Side-chain replacements in a minibinder against cysteine dioxygenase

A valine on a strand of cysteine dioxygenase from Rhodanobacteraceae offers a binder both a nonpolar side chain to lean on and a backbone to hydrogen-bond with. The site around it takes in neighboring strands, the N-terminal helices and the C-terminal tail, and a 63-residue minibinder covers it with its second and third helices. Every structure and binding outcome described here is computed rather than measured.

Target sequence: MDDLCNALRAVTDATDSRRALASRAEEARSSYRRWLVAEGDGYSAILIGWPPRYHTPVHDHDGLWGIELVLCGALHVDEFRLVTGNPEEVRSLDLKRDGAAIFDDAAYAHACSNPSTDAPALSLHVYGGPLLSYAVYPQTASLPPQRRSTATEPL

Starting binder: MTEEQRKIIDKALDGIREAKKDKKNPAKHLAASIAHHNEVERLGLSEDDLKEVREEFYKEIFS

This is the structural model for those sequences.
């Protein structure tokens, strides 16, 4: 997975790519956006735009491995391990450009946020298959997780 | 859109199709998708043409 992450960095670091992708970050200033970028045999890739201060809930990735690579701005990531279906804190990451969260454990969950008050962020997400749905874990451990469908739009 | 612009977009879509043949290489597919995006941005298409091109891209990804 580290070799794949380095290849993704190389692809996204080209000058023309960075400029074109940065315009996508600005499109997400007012709303959270998911753009489908690639889908193949055993993988999918989406581009996510993060408004300032946007938070996700704690969620899993339907058992898929993943690489979540920051292209513009910054993301804060709180990582969890699911123990008997309940998320337990592991660590926090502060990711800037080229920083990544990498996971390959079905018990992995996280919550991501854009900590900036005034700048959008952009990240590339590659998964080990189509991420059609995922579970969201409420803050109150006694409540059951809820399943959400993934929605994307064309890049 | 002009015939020349259509040819440029079609060539970029062919690049995605070729990259998808390498089934174990998501970075190659990503590079082809970004190359398509860069060409589309460079062409400065009308909103109607851009909508059409983005729908074609979406269908190609799922093909």
């Amino acid at each position: 997975m580290d070799d794949l992450c380095n290849a993704l960095r190389a692809v996204t670091d080209a000058t023309d790519s960075r400029r074109a992708l940065a315009s996508r970050a600005e499109e997400a200033r007012s709303s959270y956006r998911r753009w489908l970028v690639a889908e193949g045999d055993g993988y999918s890739a989406i581009l996510i735009g993060w408004p300032p201060r946007y938070h996700t809930p704690v969620h899993d990735h339907d058992g898929l491995w993943g690489i979540e690579l920051v292209l513009c701005g910054a993301l804060h990531v709180d990582e969890f391990r699911l123990v008997t279906g309940n998320p337990e804190e592991v660590r926090s990451l502060d990711l800037k450009r080229d920083g990544a969260a990498i996971f390959d454990d079905a018990a992995y969950a996280h919550a991501c946020s854009n900590p900036s008050t005034d700048a959008p962020a952009l990240s590339l997400h590659v998964y080990g298959g189509p991420l059609l749905s995922y579970a969201v874990y409420p803050q109150t451990a006694s409540l059951p997780p809820q399943r959400r469908s993934t929605a994307t739009e064309p890049l | 859109m002009t015939e020349e612009q259509r040819k440029i977009i079609d060539k970029a879509l062919d690049g995605i199709r070729e990259a998808k043949k390498d089934k174990k290489n998501p970075a190659k597919h990503l590079a082809a998708s970004i190359a398509h995006h860069n060409e589309v941005e460079r062409l400065g298409l009308s909103e109607d043409d851009l909508k059409e091109v983005r729908e074609e891209f979406y269908k190609e990804i799922f093909s």

Each mutant is compared with its parent, the best design up to that point.

With the binder's Arg54 changed to Leu, in helix 3, predicted affinity is much lower. The arginine lies against Pro154 and Leu155 in the target's tail, near the like charge of target Arg24. Leucine would remove that repulsion, yet the mutant cannot be placed reliably on the target. Arginine's reach or polarity may be worth more than its charge costs.

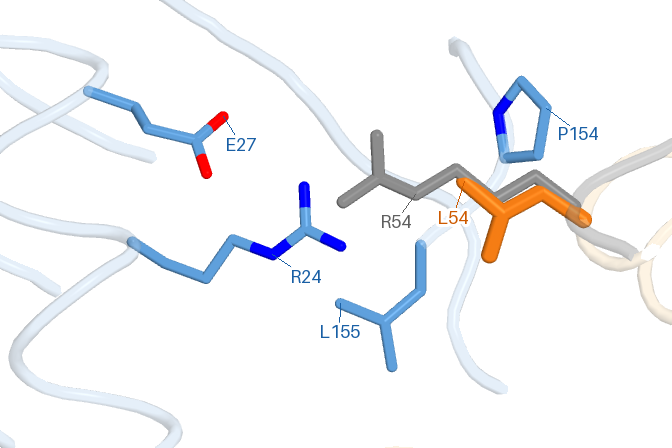
Arg54 to Leu, overlaid on the parent's pose, with the old side chain gray, the new one orange and target Arg24, Glu27, Pro154 and Leu155 blue. Dashes in these pictures mark polar contacts in a single prediction; the text follows the consensus of the predictions, so the two can differ.

Asn38 to Lys, in helix 2, is computed to be strongly favorable. The asparagine only grazes target Asp16, Ser17 and Ala20, whereas lysine settles against Asp16 and Ser17 and hydrogen-bonds to the backbone of Thr15. Its length probably closes the gap, and its charge should suit the nearby aspartate. This mutant becomes the parent.

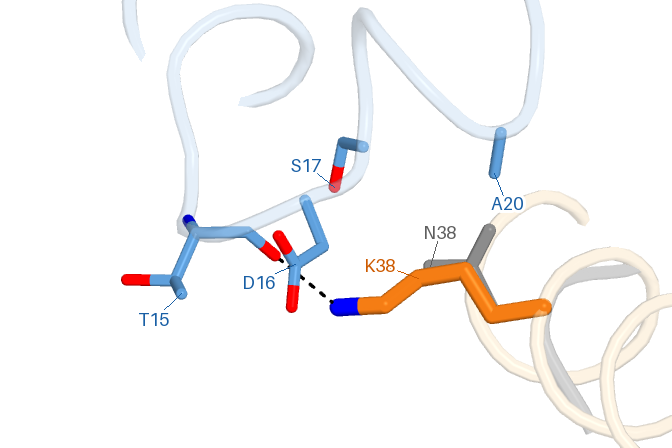
Asn38 to Lys beside target Thr15, Asp16, Ser17 and Ala20.

Predicted affinity is lower for Lys20 to Gln, in helix 1. The lysine just brushes target Glu39, and glutamine makes no lasting contact. Opposite charges attract without close packing, so losing that attraction is a plausible cause. Lys20 stays.

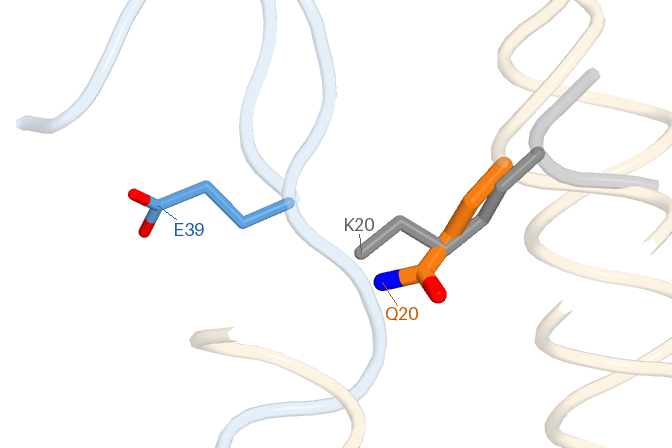
Lys20 to Gln, shown with target Glu39.

Changing Pro26 to Tyr, early in helix 2, gives much lower predicted affinity. Proline fits against target Leu4 and Tyr43. With tyrosine the binder sits differently, and the new side chain meets target Ser17 and hydrogen-bonds to Thr12. The large ring presumably cannot fit where the compact one does.

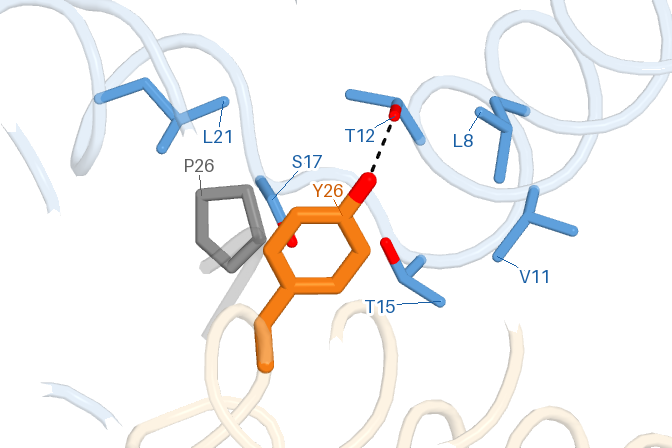
Pro26 to Tyr near target Val11, Thr12 and Ser17, with the parent overlaid on the new pose.

Asn25 to Val, in the loop before helix 2, leaves predicted affinity about the same. The asparagine skims target Tyr43, while valine meets target Arg24 in a different binding arrangement. Because the whole binder moves, this says little about the local chemistry, and the parent is kept.

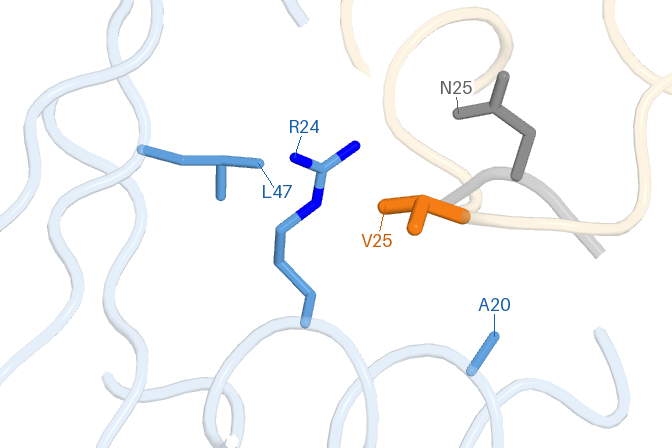
Asn25 to Val near target Ala20, Arg24 and Leu47, with the parent overlaid on the new pose.

In helix 2, Ile34 to Ser is computed to be strongly unfavorable. Isoleucine rests on target Ser17 and Leu21, and the serine mutant yields no dependable model of the complex. A small polar side chain probably leaves the leucine uncovered.

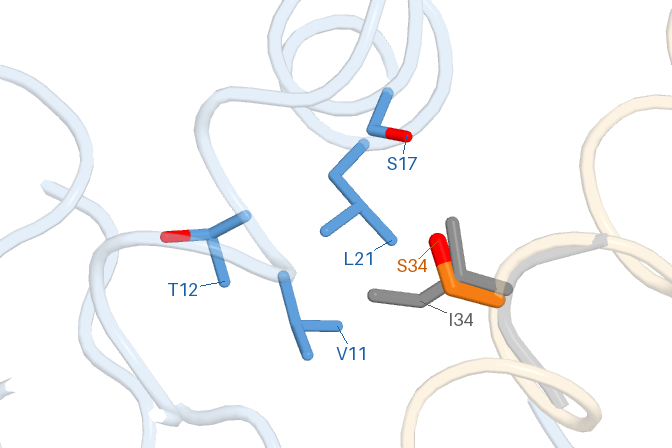
Ile34 to Ser on the parent's pose, with target Val11, Thr12, Ser17 and Leu21.

At the same position, Ile34 to Arg gives much lower predicted affinity, and the binder's placement is again uncertain. Arginine has ample size to replace isoleucine against target Leu21, but it is flexible and charged. Together, the serine and arginine results suggest a need for compact nonpolar bulk, and Ile34 remains.

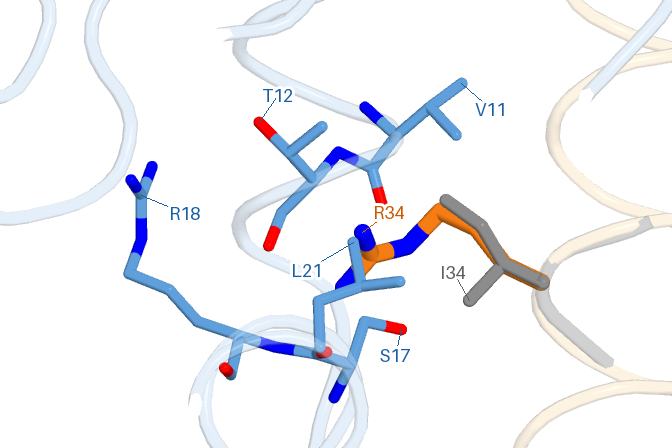
Ile34 to Arg on the parent's pose, with target Val11, Ser17, Arg18 and Leu21.

For Ala27 to Asp, also in helix 2, predicted affinity is far lower. Alanine sits just within reach of target Ala7, Leu8 and Val11, and with aspartate no convincing complex emerges. The likely cost is holding a carboxylate against a nonpolar helix face, with nothing to replace its water.

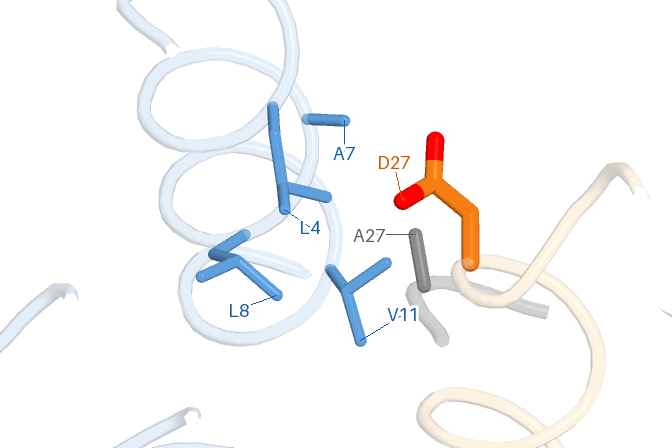
Ala27 to Asp on the parent's pose, facing target Leu4, Ala7, Leu8 and Val11.

Tyr58 to Met, in helix 3, is computed to be highly unfavorable. The tyrosine lies against target Leu36, Glu153 and Pro154 and hydrogen-bonds to the backbone and side chain of Thr152. Methionine holds no consistent contact, and the binder shifts to another pose. Ring and hydroxyl appear to secure the target's tail, though this replacement cannot separate their contributions.

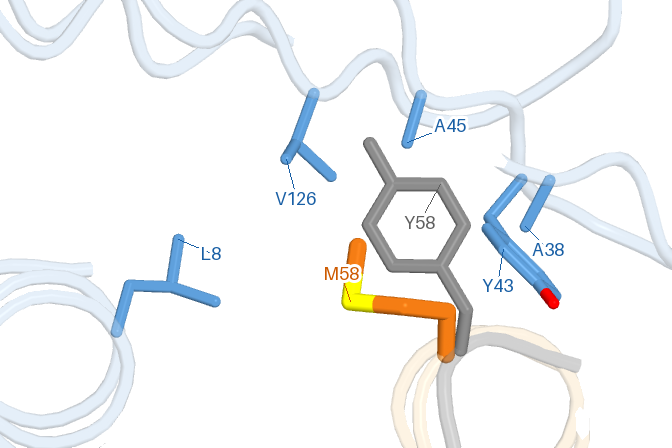
Tyr58 to Met near target Ala38, Tyr43 and Ala45, with the parent overlaid on the new pose.

Predicted affinity is higher for Leu30 to Ile, in helix 2. Leucine touches target Val11, Val37 and Leu124, while isoleucine keeps Val37 and trades the others for Ala45. Branching closer to the backbone may fit the strand surface better. Other contacts shift too: binder His37 gains target Arg24, for example, and binder Lys38 loses its hydrogen bond to target Thr15, so the cause may not be purely local. Ile30 is carried forward.

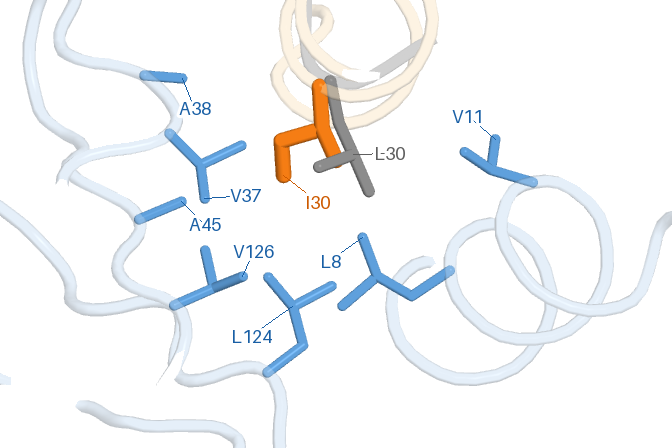
Leu30 to Ile among target Val11, Val37, Ala45 and Leu124.

Changing Phe57 to Ala, in helix 3, makes no appreciable difference to predicted affinity. The ring covers target Val37, Pro154 and Leu155, none of which alanine holds. Neighbors may compensate, since binder Ile61 picks up Val37 and binder Arg54 moves from Pro154 to Leu155. The parent keeps Phe57.

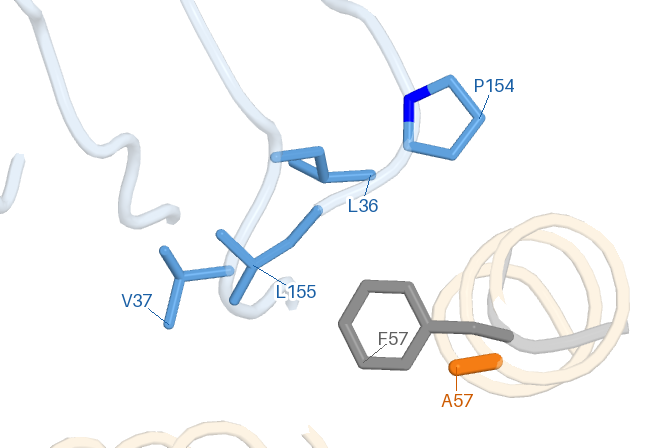
Phe57 to Ala opposite target Leu36, Val37, Pro154 and Leu155.

His29 to Arg, in helix 2, is computed to be unfavorable. Histidine nestles against target Ala38, Glu39 and Tyr43, hydrogen-bonding to the tyrosine. One might expect arginine to pair with the glutamate, but the binder repositions and the arginine lands on target Thr15. The histidine's shape and hydrogen bond seem more useful here than a positive charge.

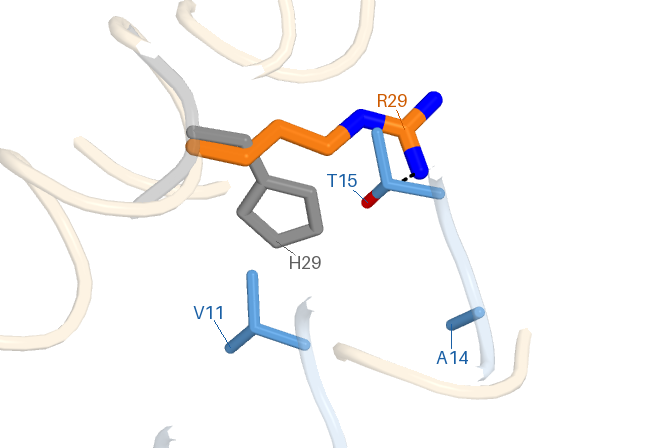
His29 to Arg near target Val11, Ala14 and Thr15, with the parent overlaid on the new pose.

At the end of helix 3, Phe62 to Lys gives higher predicted affinity. Phenylalanine touches target Leu36 and Glu39. Lysine keeps the leucine contact and forms a salt bridge with the glutamate, so a hydrocarbon chain with a charged tip apparently suits this mixed patch. Nearby, binder Tyr58 gains packing against target Thr152. Lys62 joins the parent.

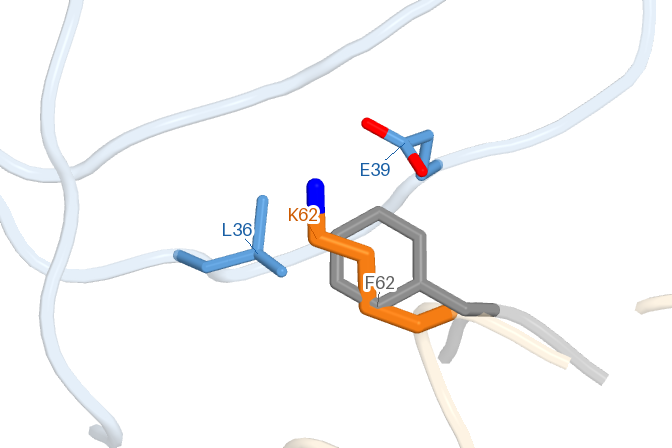
Phe62 to Lys beside target Leu36 and Glu39.

Leu50 to Lys, in helix 3, is computed to be roughly neutral. Neither side chain engages the target in a sustained way, which probably explains the indifference, and the replacement is not retained.

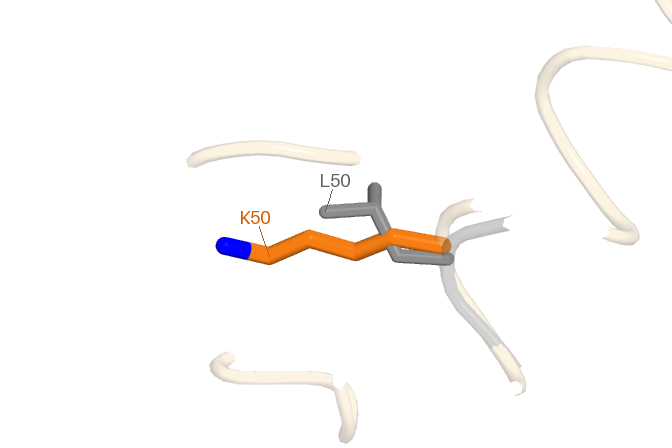
Leu50 to Lys, with no target residue near enough to draw.

With Ser33 changed to Ile, in helix 2, predicted affinity is much lower. Serine touches target Val37 and hydrogen-bonds to its backbone. Isoleucine contacts target Val37 and Ala38 but cannot make that bond, and binder His29 loses its hold on target Ala38 and Glu39. Both the missing hydroxyl and the added bulk may contribute.

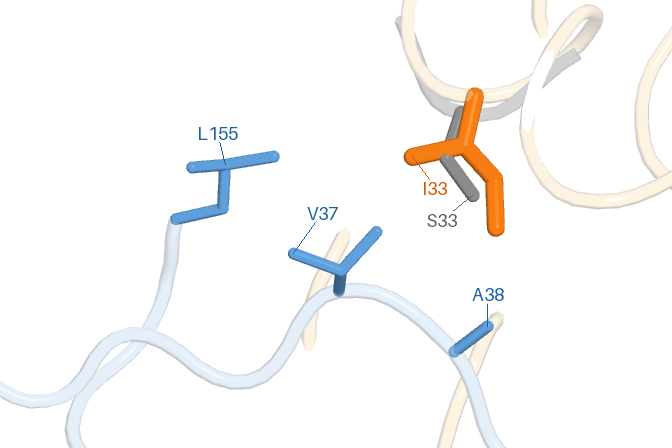
Ser33 to Ile against target Val37, Ala38 and Leu155.

Predicted affinity is essentially unchanged by Asp10 to Asn, in helix 1. The position has no stable contact with the target before or after, so its charge seems to matter little. Asp10 stays.

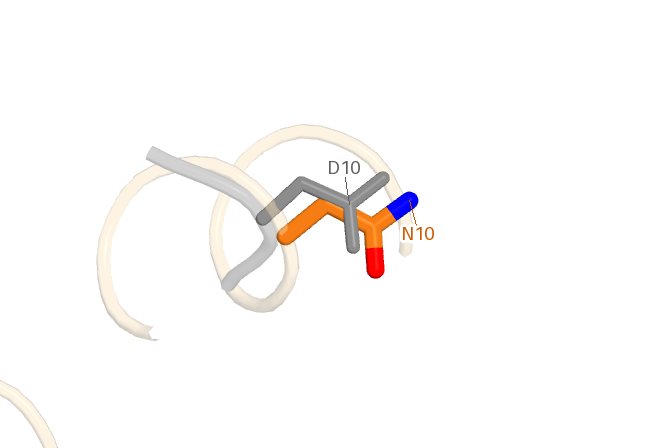
Asp10 to Asn, with no target residue within drawing range.

Phe57 to Ala, now in the parent carrying Lys62, is computed to be about neutral once more and is not adopted. Contacts with target Val37 and Leu155 disappear, and this time no neighbor steps in. That weakens compensation as an explanation, and the contacts do not tell us why the ring is dispensable.

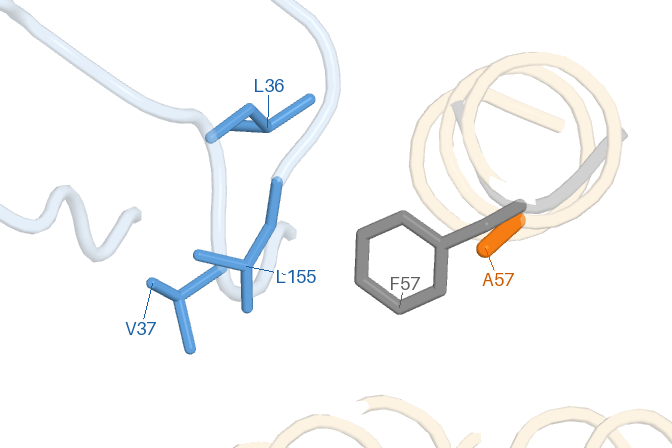
Phe57 to Ala, shown with target Leu36, Val37 and Leu155.

Asp48 to Glu, in helix 3, leaves predicted affinity about level with the parent's. The replacement preserves the charge, and neither residue holds on to the target. The parent stands.

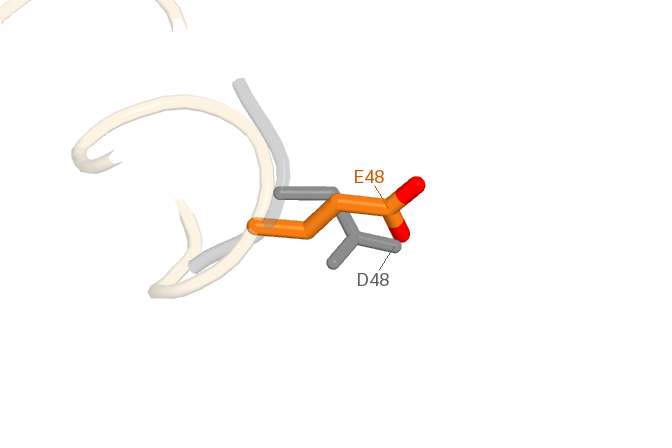
Asp48 to Glu, with no target residue close enough to show.

The best design overall combines Asn38 to Lys, Leu30 to Ile and Phe62 to Lys. Its predicted affinity is much higher than the starting binder's, and its interface is modelled with confidence, including the hydrogen bond from binder Lys38 to the backbone of target Thr15.

Best design: MTEEQRKIIDKALDGIREAKKDKKNPAKHIAASIAHHKEVERLGLSEDDLKEVREEFYKEIKS

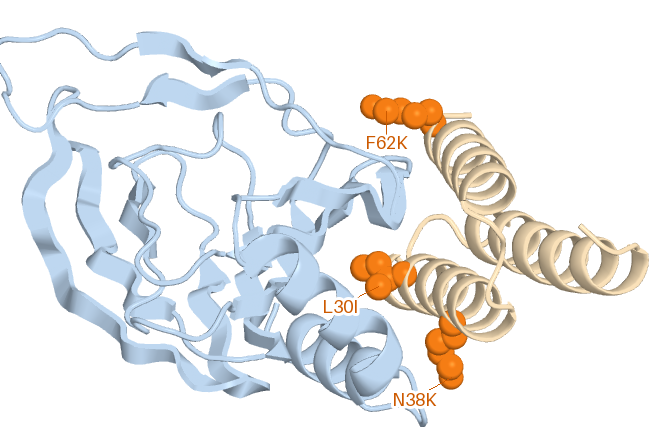
The whole final complex, with the target pale blue, the binder pale orange and the side chains that differ from the start as orange spheres.

Against this target, the predictions favor a compact nonpolar center with well-placed polar contacts around it. On binder helix 2, that means isoleucine at 30 against target Val37 and Ala45, isoleucine at 34 against target Leu21, and proline at 26 against target Leu4 and Tyr43. The favored hydrogen bonds run from binder His29 to target Tyr43, from binder Ser33 to the backbone of target Val37, and from binder Tyr58 to target Thr152. Long, positive binder side chains are preferred at the edges: Lys38 by target Thr15 and Asp16, Lys62 and more loosely Lys20 by target Glu39, and Arg54 along the target's tail.

The predictions argue against a large ring at binder position 26, an acid at 27, arginine at 29, nonpolar bulk at 33, a small polar or charged residue at 34, leucine at 54 and giving up the tyrosine at 58. Binder positions 10, 48 and 50 tolerate the replacements tried, as does 25, though with a changed pose. Position 57 also accepts alanine, so a side chain can sit squarely in the interface and still add little to predicted affinity.